# Mutating an antibody Fv against the phosphocarrier protein HPr

A single arginine stood out on this face of HPr, a charged side chain beside a largely hydrophobic stretch of helix and loop. The target was the phosphocarrier protein HPr from Bacillaceae, and the binder was an antibody Fv. All structures and binding outcomes here were computed, and none was measured at the bench.

Target sequence: MIKKQFIVNKETGFARPAILLVSLAHPFASDIFLECRGKRINLKHSPKSIMDIMDLEIKPGTEIYLKAIGADEVQAIEMIKDSLIKNDYVQ

Starting design: VH: EVKLVESGGGLVKLGGSLKLSCAASGFTFSSYFMSWVRQTPEKRLELVAAIYSYTGSAYYPDTVKGLFTISRDNAKNTLYLQMSRLKSEDTALYYCTRGYDDGILAFTLAYWGQGTSVTVSS VL: DIVLTQSTSSLSASLGDRVTITCRASQDIFDVLSWYQQRPDGTVKLLIYYADELESGVPSRFSGSGSGTDYSLTITNLEQEDIATYFCQQALLVAPLTFGGGTKLEIK

A model of the two together, with the target as the first chain:
Amino acid sequence: MIKKQFIVNKETGFARPAILLVSLAHPFASDIFLECRGKRINLKHSPKSIMDIMDLEIKPGTEIYLKAIGADEVQAIEMIKDSLIKNDYVQ
Amino acid sequence: EVKLVESGGGLVKLGGSLKLSCAASGFTFSSYFMSWVRQTPEKRLELVAAIYSYTGSAYYPDTVKGLFTISRDNAKNTLYLQMSRLKSEDTALYYCTRGYDDGILAFTLAYWGQGTSVTVSS
Amino acid sequence: DIVLTQSTSSLSASLGDRVTITCRASQDIFDVLSWYQQRPDGTVKLLIYYADELESGVPSRFSGSGSGTDYSLTITNLEQEDIATYFCQQALLVAPLTFGGGTKLEIK
């Protein structure tokens, strides 16, 4: 199990980041979760996962955590991290 | 300029094997989602294999899982599709494709080759 | 699976016309929809991504619209070079990544 914290950058609603997270998580064998404000959302339950993330009303400055459990957990978290940073969604 | 050139198609017997190649140029080959999409004689488009830039993990729809293998050779900038136990329904025009980016548009197929034709005969 | 339905498989129009091609998804795809042009020679080109974003080099007479489950491609001022088959594609999920059945456009 690996867990990583992020601070959200974007001013707009969290729809595109939510889509990115769900799409990127889909091909990995690991279970991958977004955690925010004590709520945990499985990223592999799309499209429900996208709606659940948007219902969190994540805003700039919000702390979120990505957690992965499985054989490819390290690779999953690193790819998601790099994509969030490249798209300027975090930090 | 991004260029994708497929080759290796042809006539093959039922139960036979064939390996398709896609020579790529004009981009950092290892950085992108790539896939094989086929067009059936009925003109339907179907994904048959995909490979991710970061993991090298492959996805296959159930119809070809265990029968097709996608791979890439980064030294040669070449994507491959190994097909085995070919059936008549595998007759199609096979396109090599590349994703738009490595993020939110990874599965938007920005570039397509010309296609290579595979005919499976009895 | 996300099923995409293009209810019109074939369409005839005149030069200079405006046509609209529709695509319906079996579930919400959050605007992650692409449109492709396949010319008679088999050449495939991305036209629209993210439902309404025009790809570089595509003429402005092409436009995309829609949201949720209902999407459209509109072509205005039809030209001879627009003879093609048009496919929608959901780019949200790769397992499996799915296409509409296509709409063949002919100029009469």
């Amino acid at each position: 199990m690996i867990k990583k914290q992020f601070i959200v950058n974007k001013e707009t609603g969290f729809a595109r980041p939510a889509i990115l997270l769900v799409s990127l998580a889909h091909p990995f064998a690991s279970d991958i979760f977004l955690e925010c404000r004590g709520k945990r959302i499985n990223l592999k339950h799309s499209p429900k996962s996208i709606m659940d993330i948007m219902d969190l009303e994540i805003k700039p400055g919000t702390e979120i955590y990505l957690k992965a459990i499985g054989a490819d957990e390290v690779q999953a978290i690193e790819m998601i991290k790099d994509s969030l940073i490249k798209n300027d969604y975090v930090q | 300029e991004v260029k994708l050139v497929e080759s290796g198609g042809g006539l093959v017997k039922l139960g036979g094997s064939l390996k398709l190649s896609c020579a790529a140029s004009g981009f950092t080959f290892s950085s992108y989602f790539m896939s094989w999409v086929r067009q059936t004689p009925e003109k339907r488009l179907e994904l048959v294999a995909a490979i991710y830039s970061y993991t090298g993990s492959a996805y296959y729809p159930d119809t070809v899982k265990g029968l097709f293998t996608i791979s890439r050779d980064n030294a040669k900038n070449t994507l491959y599709l190994q097909m085995s136990r070919l059936k008549s329904e595998d007759t199609a025009l096979y396109y090599c494709t590349r994703g738009y980016d490595d993020g939110i548009l990874a599965f938007t197929l920005a570039y397509w080759g010309q296609g290579t034709s595979v005919t499976v005969s009895s | 699976d996300i099923v995409l339905t293009q209810s019109t498989s074939s369409l005839s129009a005149s030069l200079g016309d405006r046509v609209t091609i529709t695509c319906r998804a079996s579930q919400d795809i959050f605007d992650v929809l692409s449109w492709y042009q396949q010319r008679p020679d088999g050449t495939v080109k991305l036209l629209i991504y993210y439902a309404d974003e025009l790809e570089s080099g595509v003429p402005s007479r092409f436009s995309g619209s829609g949201s949720g489950t209902d999407y459209s491609l509109t072509i205005t001022n039809l030209e001879q070079e627009d003879i093609a088959t048009y496919f929608c594609q959901q780019a949200l999920l790769v397992a499996p990544l799915t296409f509409g059945g296509g709409t063949k456009l002919e100029i009469k």

Binder residues carry a VH or VL prefix and are numbered sequentially along each chain, while residues without a prefix belong to HPr.

In the starting model, CDR-H2 placed VH Y52 on P27, VH T55 on F28 and VH Y54 on M79. In CDR-H3, VH D102 paired with K86 and VH I104 lay against R16 and I19. Among the light-chain loops, VL F30 covered I19, P47, I50 and M51, and VL Y50 hydrogen-bonded to the arginine, R16. This design was the first running best, and each mutant was built on the running best of the time.

## VH F107S + VL Y50Q

The VH F107S + VL Y50Q substitutions reduced predicted affinity for HPr, and the starting design stayed. VH F107 in CDR-H3 had rested on S23, while VL Y50 in CDR-L2 had offered R16 both a ring and a hydrogen bond. With smaller polar residues replacing both aromatics, the Fv could not be placed reliably, so there were no new contacts to interpret.

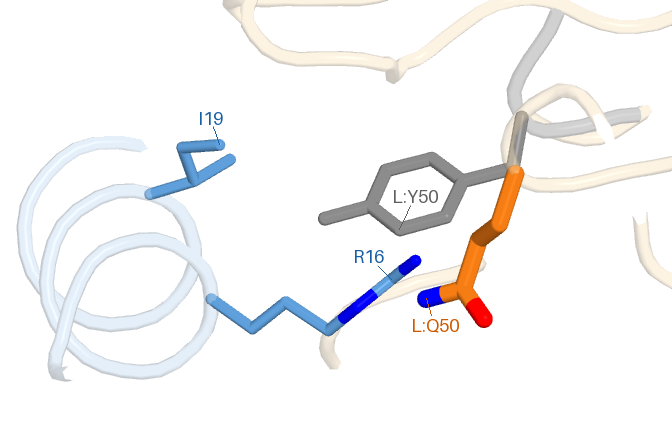
VL Y50Q is shown with HPr R16 and I19, with the old side chain in gray, the new one in orange and target residues in blue. These views use one predicted model apiece and draw its polar contacts as dashes; the description keeps to bonds found in a majority of the models.

## VH F107N + VL E53Y

The VH F107N + VL E53Y change seemed to hurt modelled binding badly and was dropped. It removed the ring from S23 and, in CDR-L2, an acid that had only grazed R16. Losing negative charge near an arginine may have mattered, but the mutant's pose was too uncertain to tell.

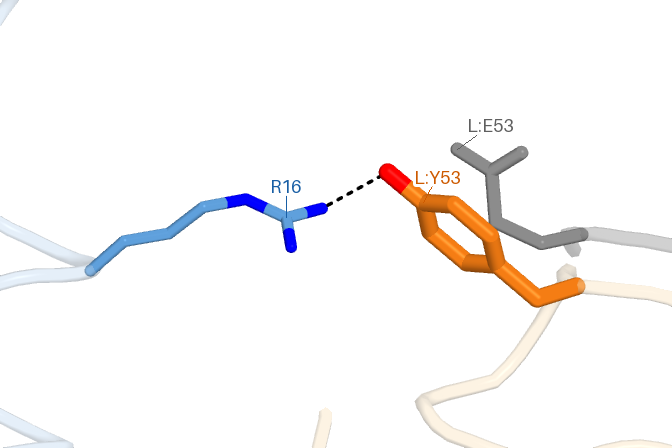
VL E53Y is shown beside HPr R16.

## VH Y54W + VH G103P

Against the running best, VH Y54W + VH G103P was predicted to bind more strongly, and it took over. In CDR-H2, the tyrosine had leaned on M79, whereas the tryptophan spread across L24, P27, F28 and M79 and hydrogen-bonded to the L24 backbone. An indole suits such a spot, with its broad nonpolar face and an NH to donate.

In CDR-H3, the glycine had brushed L20 and N87, while the proline settled against L20 and L24 and may have stiffened the loop. VH I104 shifted from I19 to L20. The gain came despite losing the VH D102 salt bridge to K86 and the VL L92 backbone hydrogen bond to S23, and neither mutation could be credited alone.

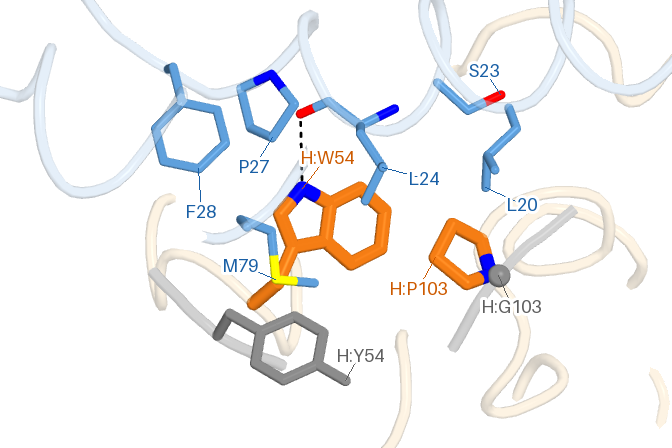
VH Y54W + VH G103P is shown with HPr L20, L24, P27, F28 and M79, with the old binder laid onto the new pose.

## VH F33V + VH I104V

The model suggested that VH F33V + VH I104V enhanced recognition of HPr, and both mutations were carried forward. VH position 33, in CDR-H1, made no lasting target contact with either side chain. In CDR-H3, the isoleucine had been sitting on L20, and the shorter valine reached R16 and I19 as well.

VH D102 now formed a salt bridge with R16, which VL Y50 no longer lay against, and VH S57 hydrogen-bonded to the P27 backbone. The smaller side chains may have let the heavy-chain loops seat more closely.

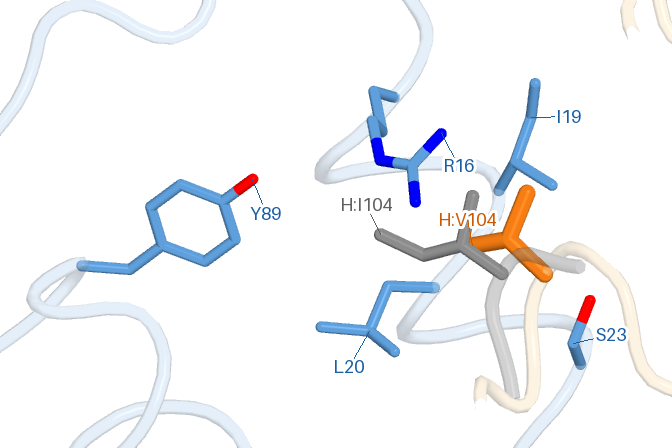
VH I104V is shown with HPr R16, I19, L20, S23 and Y89.

## VH F107G + VL L93I

The prediction for VH F107G + VL L93I pointed to better binding, making it the running best. In CDR-L3, VL L93 had by then come to lie against S46 and P47. The isoleucine instead met S23 and H26, with a backbone hydrogen bond to H26. Its neighbours rearranged: VL L92 traded I19 for P47, VL V94 traded H26 for V22, and VL F30 regained I19.

Branching close to the backbone may have favored this arrangement. VH F107 had already lost its hold on HPr and the glycine had none either, although an indirect benefit through CDR-H3 remained possible.

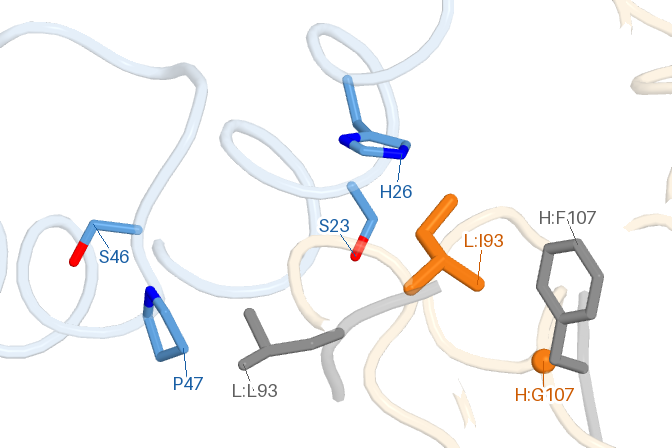
VH F107G + VL L93I is shown with HPr S23, H26, S46 and P47.

## VL D28S + VL A95V

For VL D28S + VL A95V, predicted binding was about unchanged, so the running best stayed. The serine in CDR-L1 gave up the aspartate's glancing contact with M51. In CDR-L3, the valine pressed on P47, which the alanine had scarcely reached, but VL V94 came off H45. These small gains and losses may have cancelled.

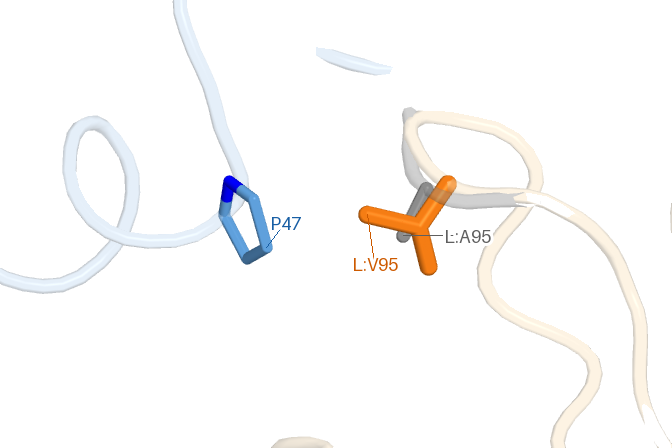
VL A95V is shown beside HPr P47.

## VL I93L + VL V94L

The VL I93L + VL V94L substitutions lowered computed affinity and were not kept. VL L93 only skimmed H26, without the isoleucine's S23 contact or backbone hydrogen bond. VL L94 retained V22 and S46 but exchanged H45 and P47 for H26, and VL L92 left P47 and I50. Since both replacements were hydrophobic, side-chain shape seemed to matter in CDR-L3.

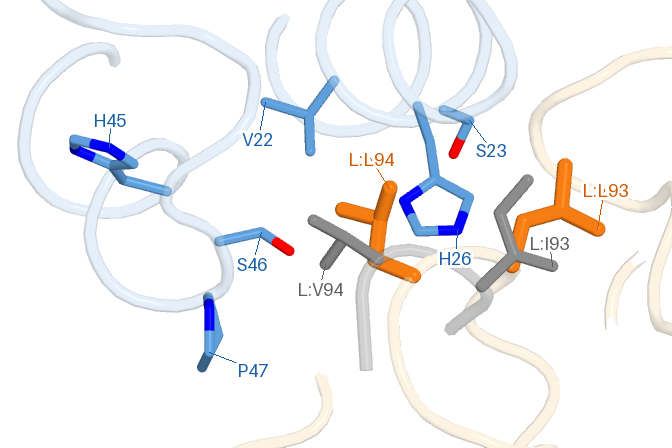
VL I93L + VL V94L is shown with HPr V22, S23, H26, H45, S46 and P47.

## VL L92F + VL I93T

The VL L92F + VL I93T change appeared to hurt predicted binding severely and was discarded. The phenylalanine kept the leucine's P47 and I50 contacts and added I19, while the threonine abandoned S23 and H26 for P47. VL F30 lost I19 and I50, and VL V32 lost I19. The new ring may have competed for surface that CDR-L1 already covered, just as the hold on H26 disappeared.

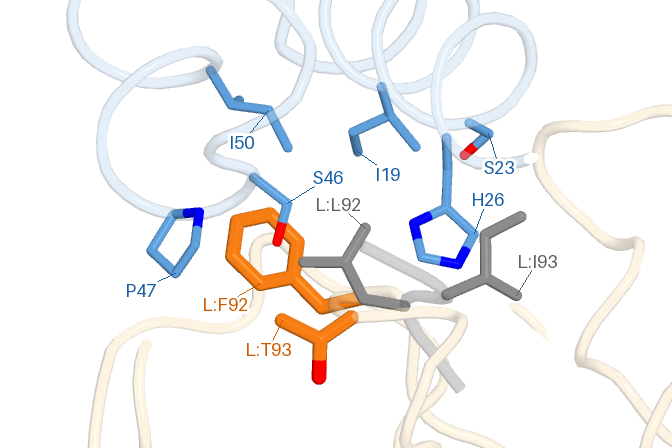
VL L92F + VL I93T is shown with HPr I19, S23, H26, S46, P47 and I50.

## VH P103I + VL F30L

Compared with the running best, VH P103I + VL F30L was modelled as weaker and was set aside. The isoleucine kept the proline's L20 and L24 contacts and added S23, but lacked its backbone constraint. In CDR-L1, the leucine held I19, I50 and M51 but missed A15. VL V32 also slipped off I19, and VL V94 off H45. A looser CDR-H3, thinner light-chain coverage or both could have been responsible.

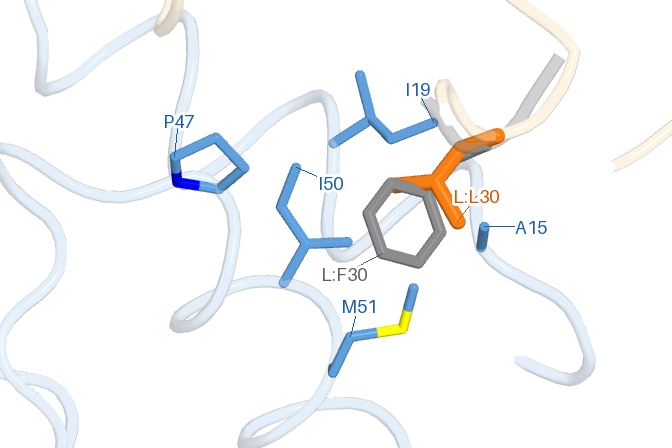
VL F30L is shown with HPr A15, I19, P47, I50 and M51.

## VH W54K + VL F30V

The model suggested that VH W54K + VL F30V greatly hindered recognition, and the running best stood. Of the tryptophan's partners, the lysine kept only M79, and the valine lost the phenylalanine's reach to A15 and M51. The VL I93 hydrogen bond to H26 also went. Neither a flexible charged chain nor a short branched one seemed able to cover what the rings had.

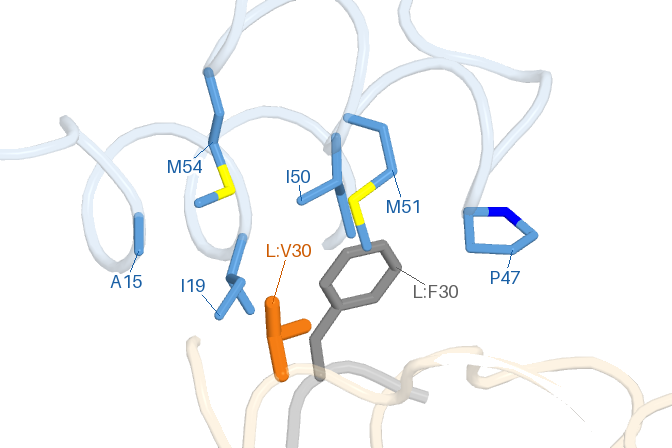
VL F30V is shown with HPr A15, I19, P47, I50, M51 and M54.

## VH D102G + VL V32Y

The calculation for VH D102G + VL V32Y indicated much poorer binding, and the mutant was dropped. The glycine removed the CDR-H3 salt bridge to R16, and alongside it VH P103 lost L20 and VH V104 lost R16. In CDR-L1, the tyrosine touched I19 as the valine had, finding no new partner for its bulk. The aspartate may have anchored its loop, and a new hydrogen bond from VH Y52 to H26 did not compensate.

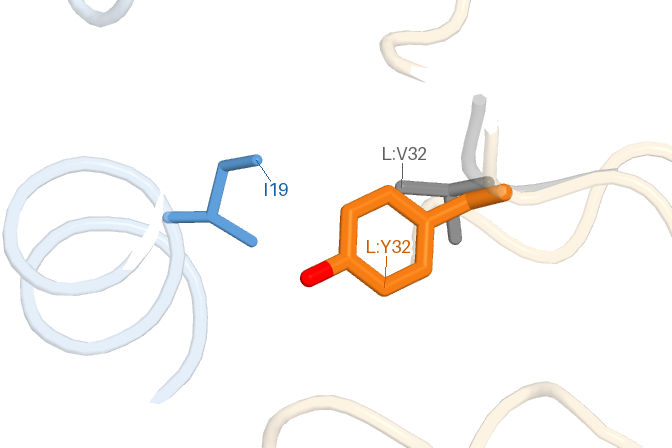
VL V32Y is shown beside HPr I19.

## VH P103G + VL I93L

For VH P103G + VL I93L, expected binding was weakened relative to the running best, and neither reversion was kept. The proline's firm contact with L20 and L24 gave way to light touches on L20 and S23. The leucine only grazed S23 and H26, with no hydrogen bond. VH D102 swung from R16 back to K86, consistent with the proline having helped to position CDR-H3.

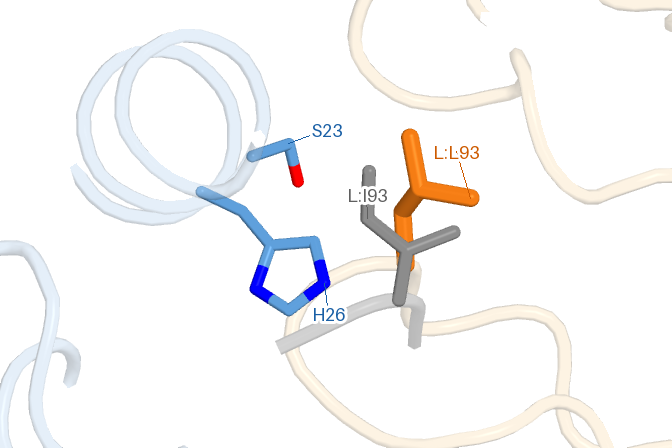
VL I93L is shown with HPr S23 and H26.

## VH W54R + VL V94F

The VH W54R + VL V94F substitutions sharply reduced predicted affinity and were rejected. The arginine retained M79 but lost L24, P27 and F28. The phenylalanine gave up H45 and gained S23, H26 and I50, yet VL F30 and VL V32 came off I19, and VL L92 off P47. A wider footprint for one side chain apparently came at its neighbours' expense, on top of the missing indole.

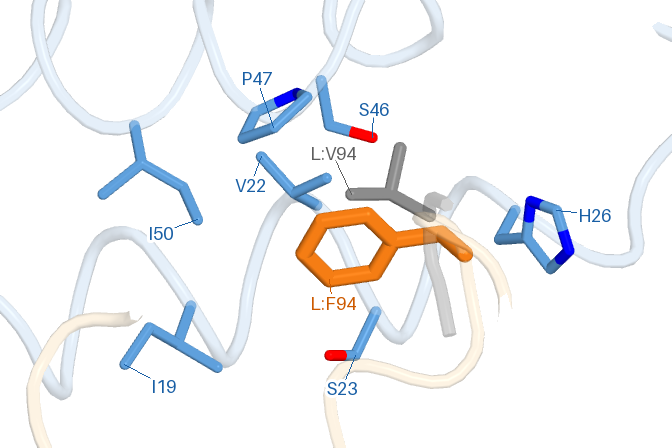
VL V94F is shown with HPr I19, V22, S23, H26, S46, P47 and I50.

## VH D102E + VL I93H

The VH D102E + VL I93H change seemed to hurt modelled binding greatly and went no further. The glutamate preserved the charge but not the R16 salt bridge, suggesting that side-chain length mattered, and VH V104 lost R16 too. The histidine stayed on S23 but let go of H26, while VL L92 lost P47 and I50. Either disturbed loop could have accounted for the drop.

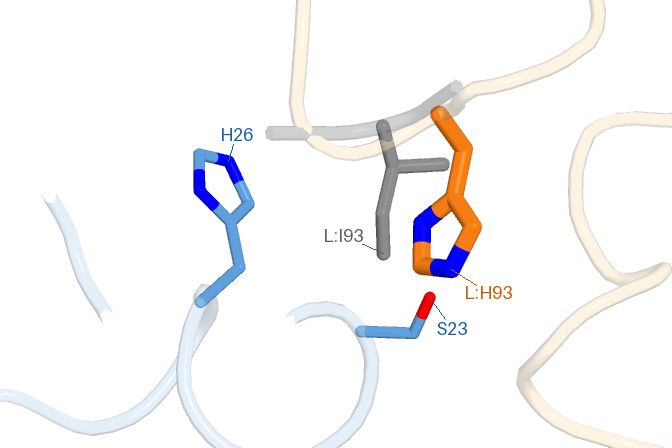
VL I93H is shown with HPr S23 and H26.

## VH Y52L + VH T55L

Set against the running best, VH Y52L + VH T55L was predicted to be weaker and was not adopted. Both CDR-H2 positions kept their partners, with VH L52 on P27 and VH L55 on P27 and F28. However, VH W54 moved from F28 to S23, VH S57 lost its hydrogen bond to P27, and VL F30 left I19. The leucines may have nudged the loop out of register.

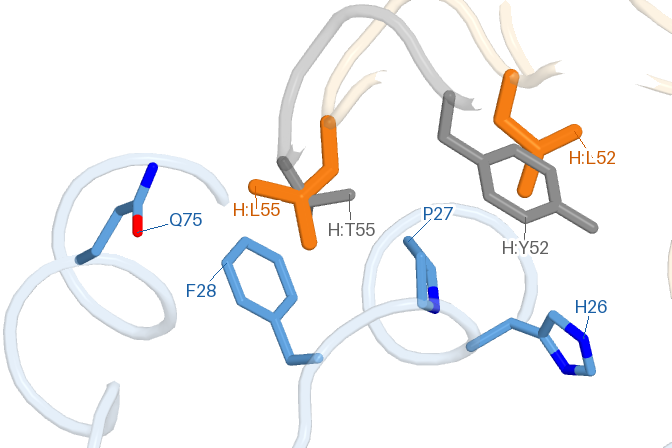
VH Y52L + VH T55L is shown with HPr H26, P27, F28 and Q75.

## VH W54R + VL I93L

The model suggested that VH W54R + VL I93L strongly hindered recognition, leaving the running best in place. The arginine again reached only M79. The leucine lost S23 but this time kept H26 and the backbone hydrogen bond, and VH Y52 also engaged H26. That made the missing indole the likelier cause, although it was not tested alone.

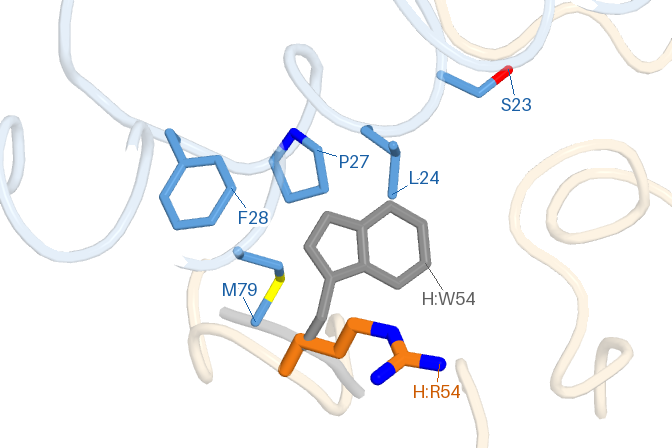
VH W54R is shown with HPr S23, L24, P27, F28 and M79.

## VH T55I + VL L92M

The prediction for VH T55I + VL L92M indicated poorer binding, and the pair was dropped. The isoleucine lay on P27 and F28 just as the threonine had, so its contacts explained little. The flexible methionine lost P47 and scarcely met I50. VL F30 and VL V32 left I19, and VL I93 no longer nestled against H26, hinting that VL L92 had braced its neighbours.

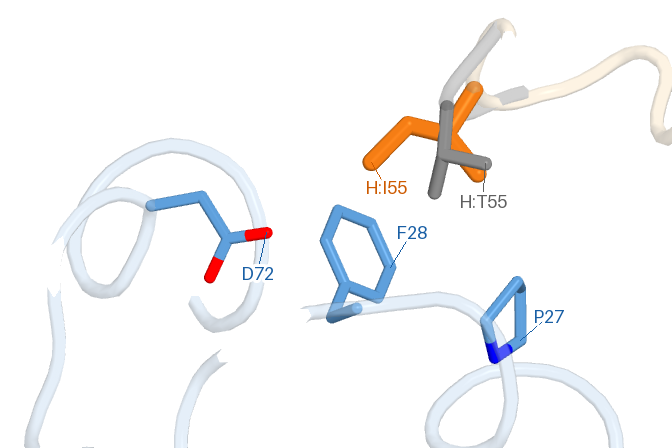
VH T55I is shown with HPr P27, F28 and D72.

## VH W54V + VH V104Q

For VH W54V + VH V104Q, computed binding was greatly weakened, and the running best stayed. VH V54 still touched P27, F28 and M79 but lost L24 and its hydrogen bond. VH Q104 kept L20 but left R16 and I19, hydrogen-bonding instead to N87 and Y89, and the VH D102 salt bridge broke. The new polar contacts apparently could not repay these losses.

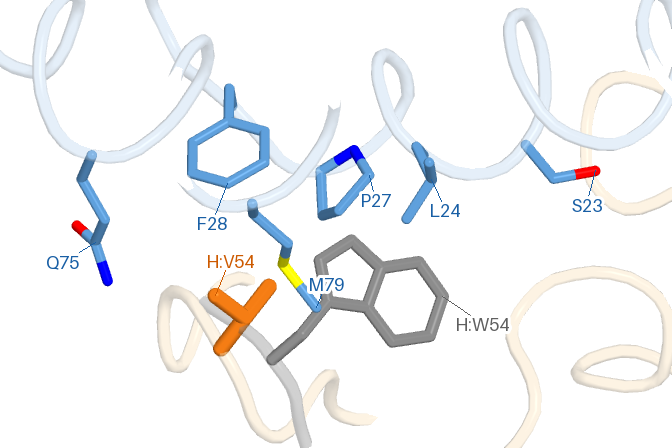
VH W54V is shown with HPr S23, L24, P27, F28, Q75 and M79.

## VH F33V + VH Y54W + VH G103P + VH I104V + VH F107G + VL L93I

The overall best design carried these six mutations. It was predicted to bind far better than the start, with a confidently modelled interface.

Final design: VH: EVKLVESGGGLVKLGGSLKLSCAASGFTFSSYVMSWVRQTPEKRLELVAAIYSWTGSAYYPDTVKGLFTISRDNAKNTLYLQMSRLKSEDTALYYCTRGYDDPVLAGTLAYWGQGTSVTVSS VL: DIVLTQSTSSLSASLGDRVTITCRASQDIFDVLSWYQQRPDGTVKLLIYYADELESGVPSRFSGSGSGTDYSLTITNLEQEDIATYFCQQALIVAPLTFGGGTKLEIK

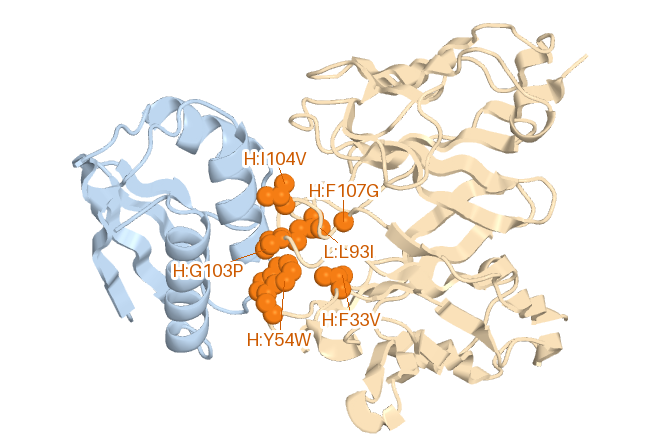
The whole final complex is shown with HPr in pale blue, the binder in pale orange and the side chains that differ from the start as orange spheres.

## What the predictions favored on HPr

The predictions favored closely fitted hydrophobic side chains held in place by a few polar links, though paired mutations left each position's role an inference. The strongest pattern was at VH W54, which spanned L24, P27, F28 and M79 and bonded to the L24 backbone, flanked by VH Y52, VH T55 and VH S57. In CDR-H3, the preference was for a short acid at VH D102 facing R16, a rigid VH P103 on L20 and L24, and a compact VH V104 on R16, I19 and L20.

On the light chain, the models favored an aromatic VL F30 over A15, I19, I50 and M51, with a small VL V32 beside I19. CDR-L3 did best with branched aliphatic residues: VL L92 on P47 and I50, VL I93 on S23 and H26, and VL V94 on V22, H45, S46 and P47.

The predictions argued against charged or small residues at VH 54, removing or lengthening the acid at VH 102, a polar side chain at VH 104, and leucine, threonine or histidine at VL 93. They also disfavored mutants with aromatic rings at VL 32, VL 92 or VL 94, where added bulk came with lost contacts elsewhere in the interface.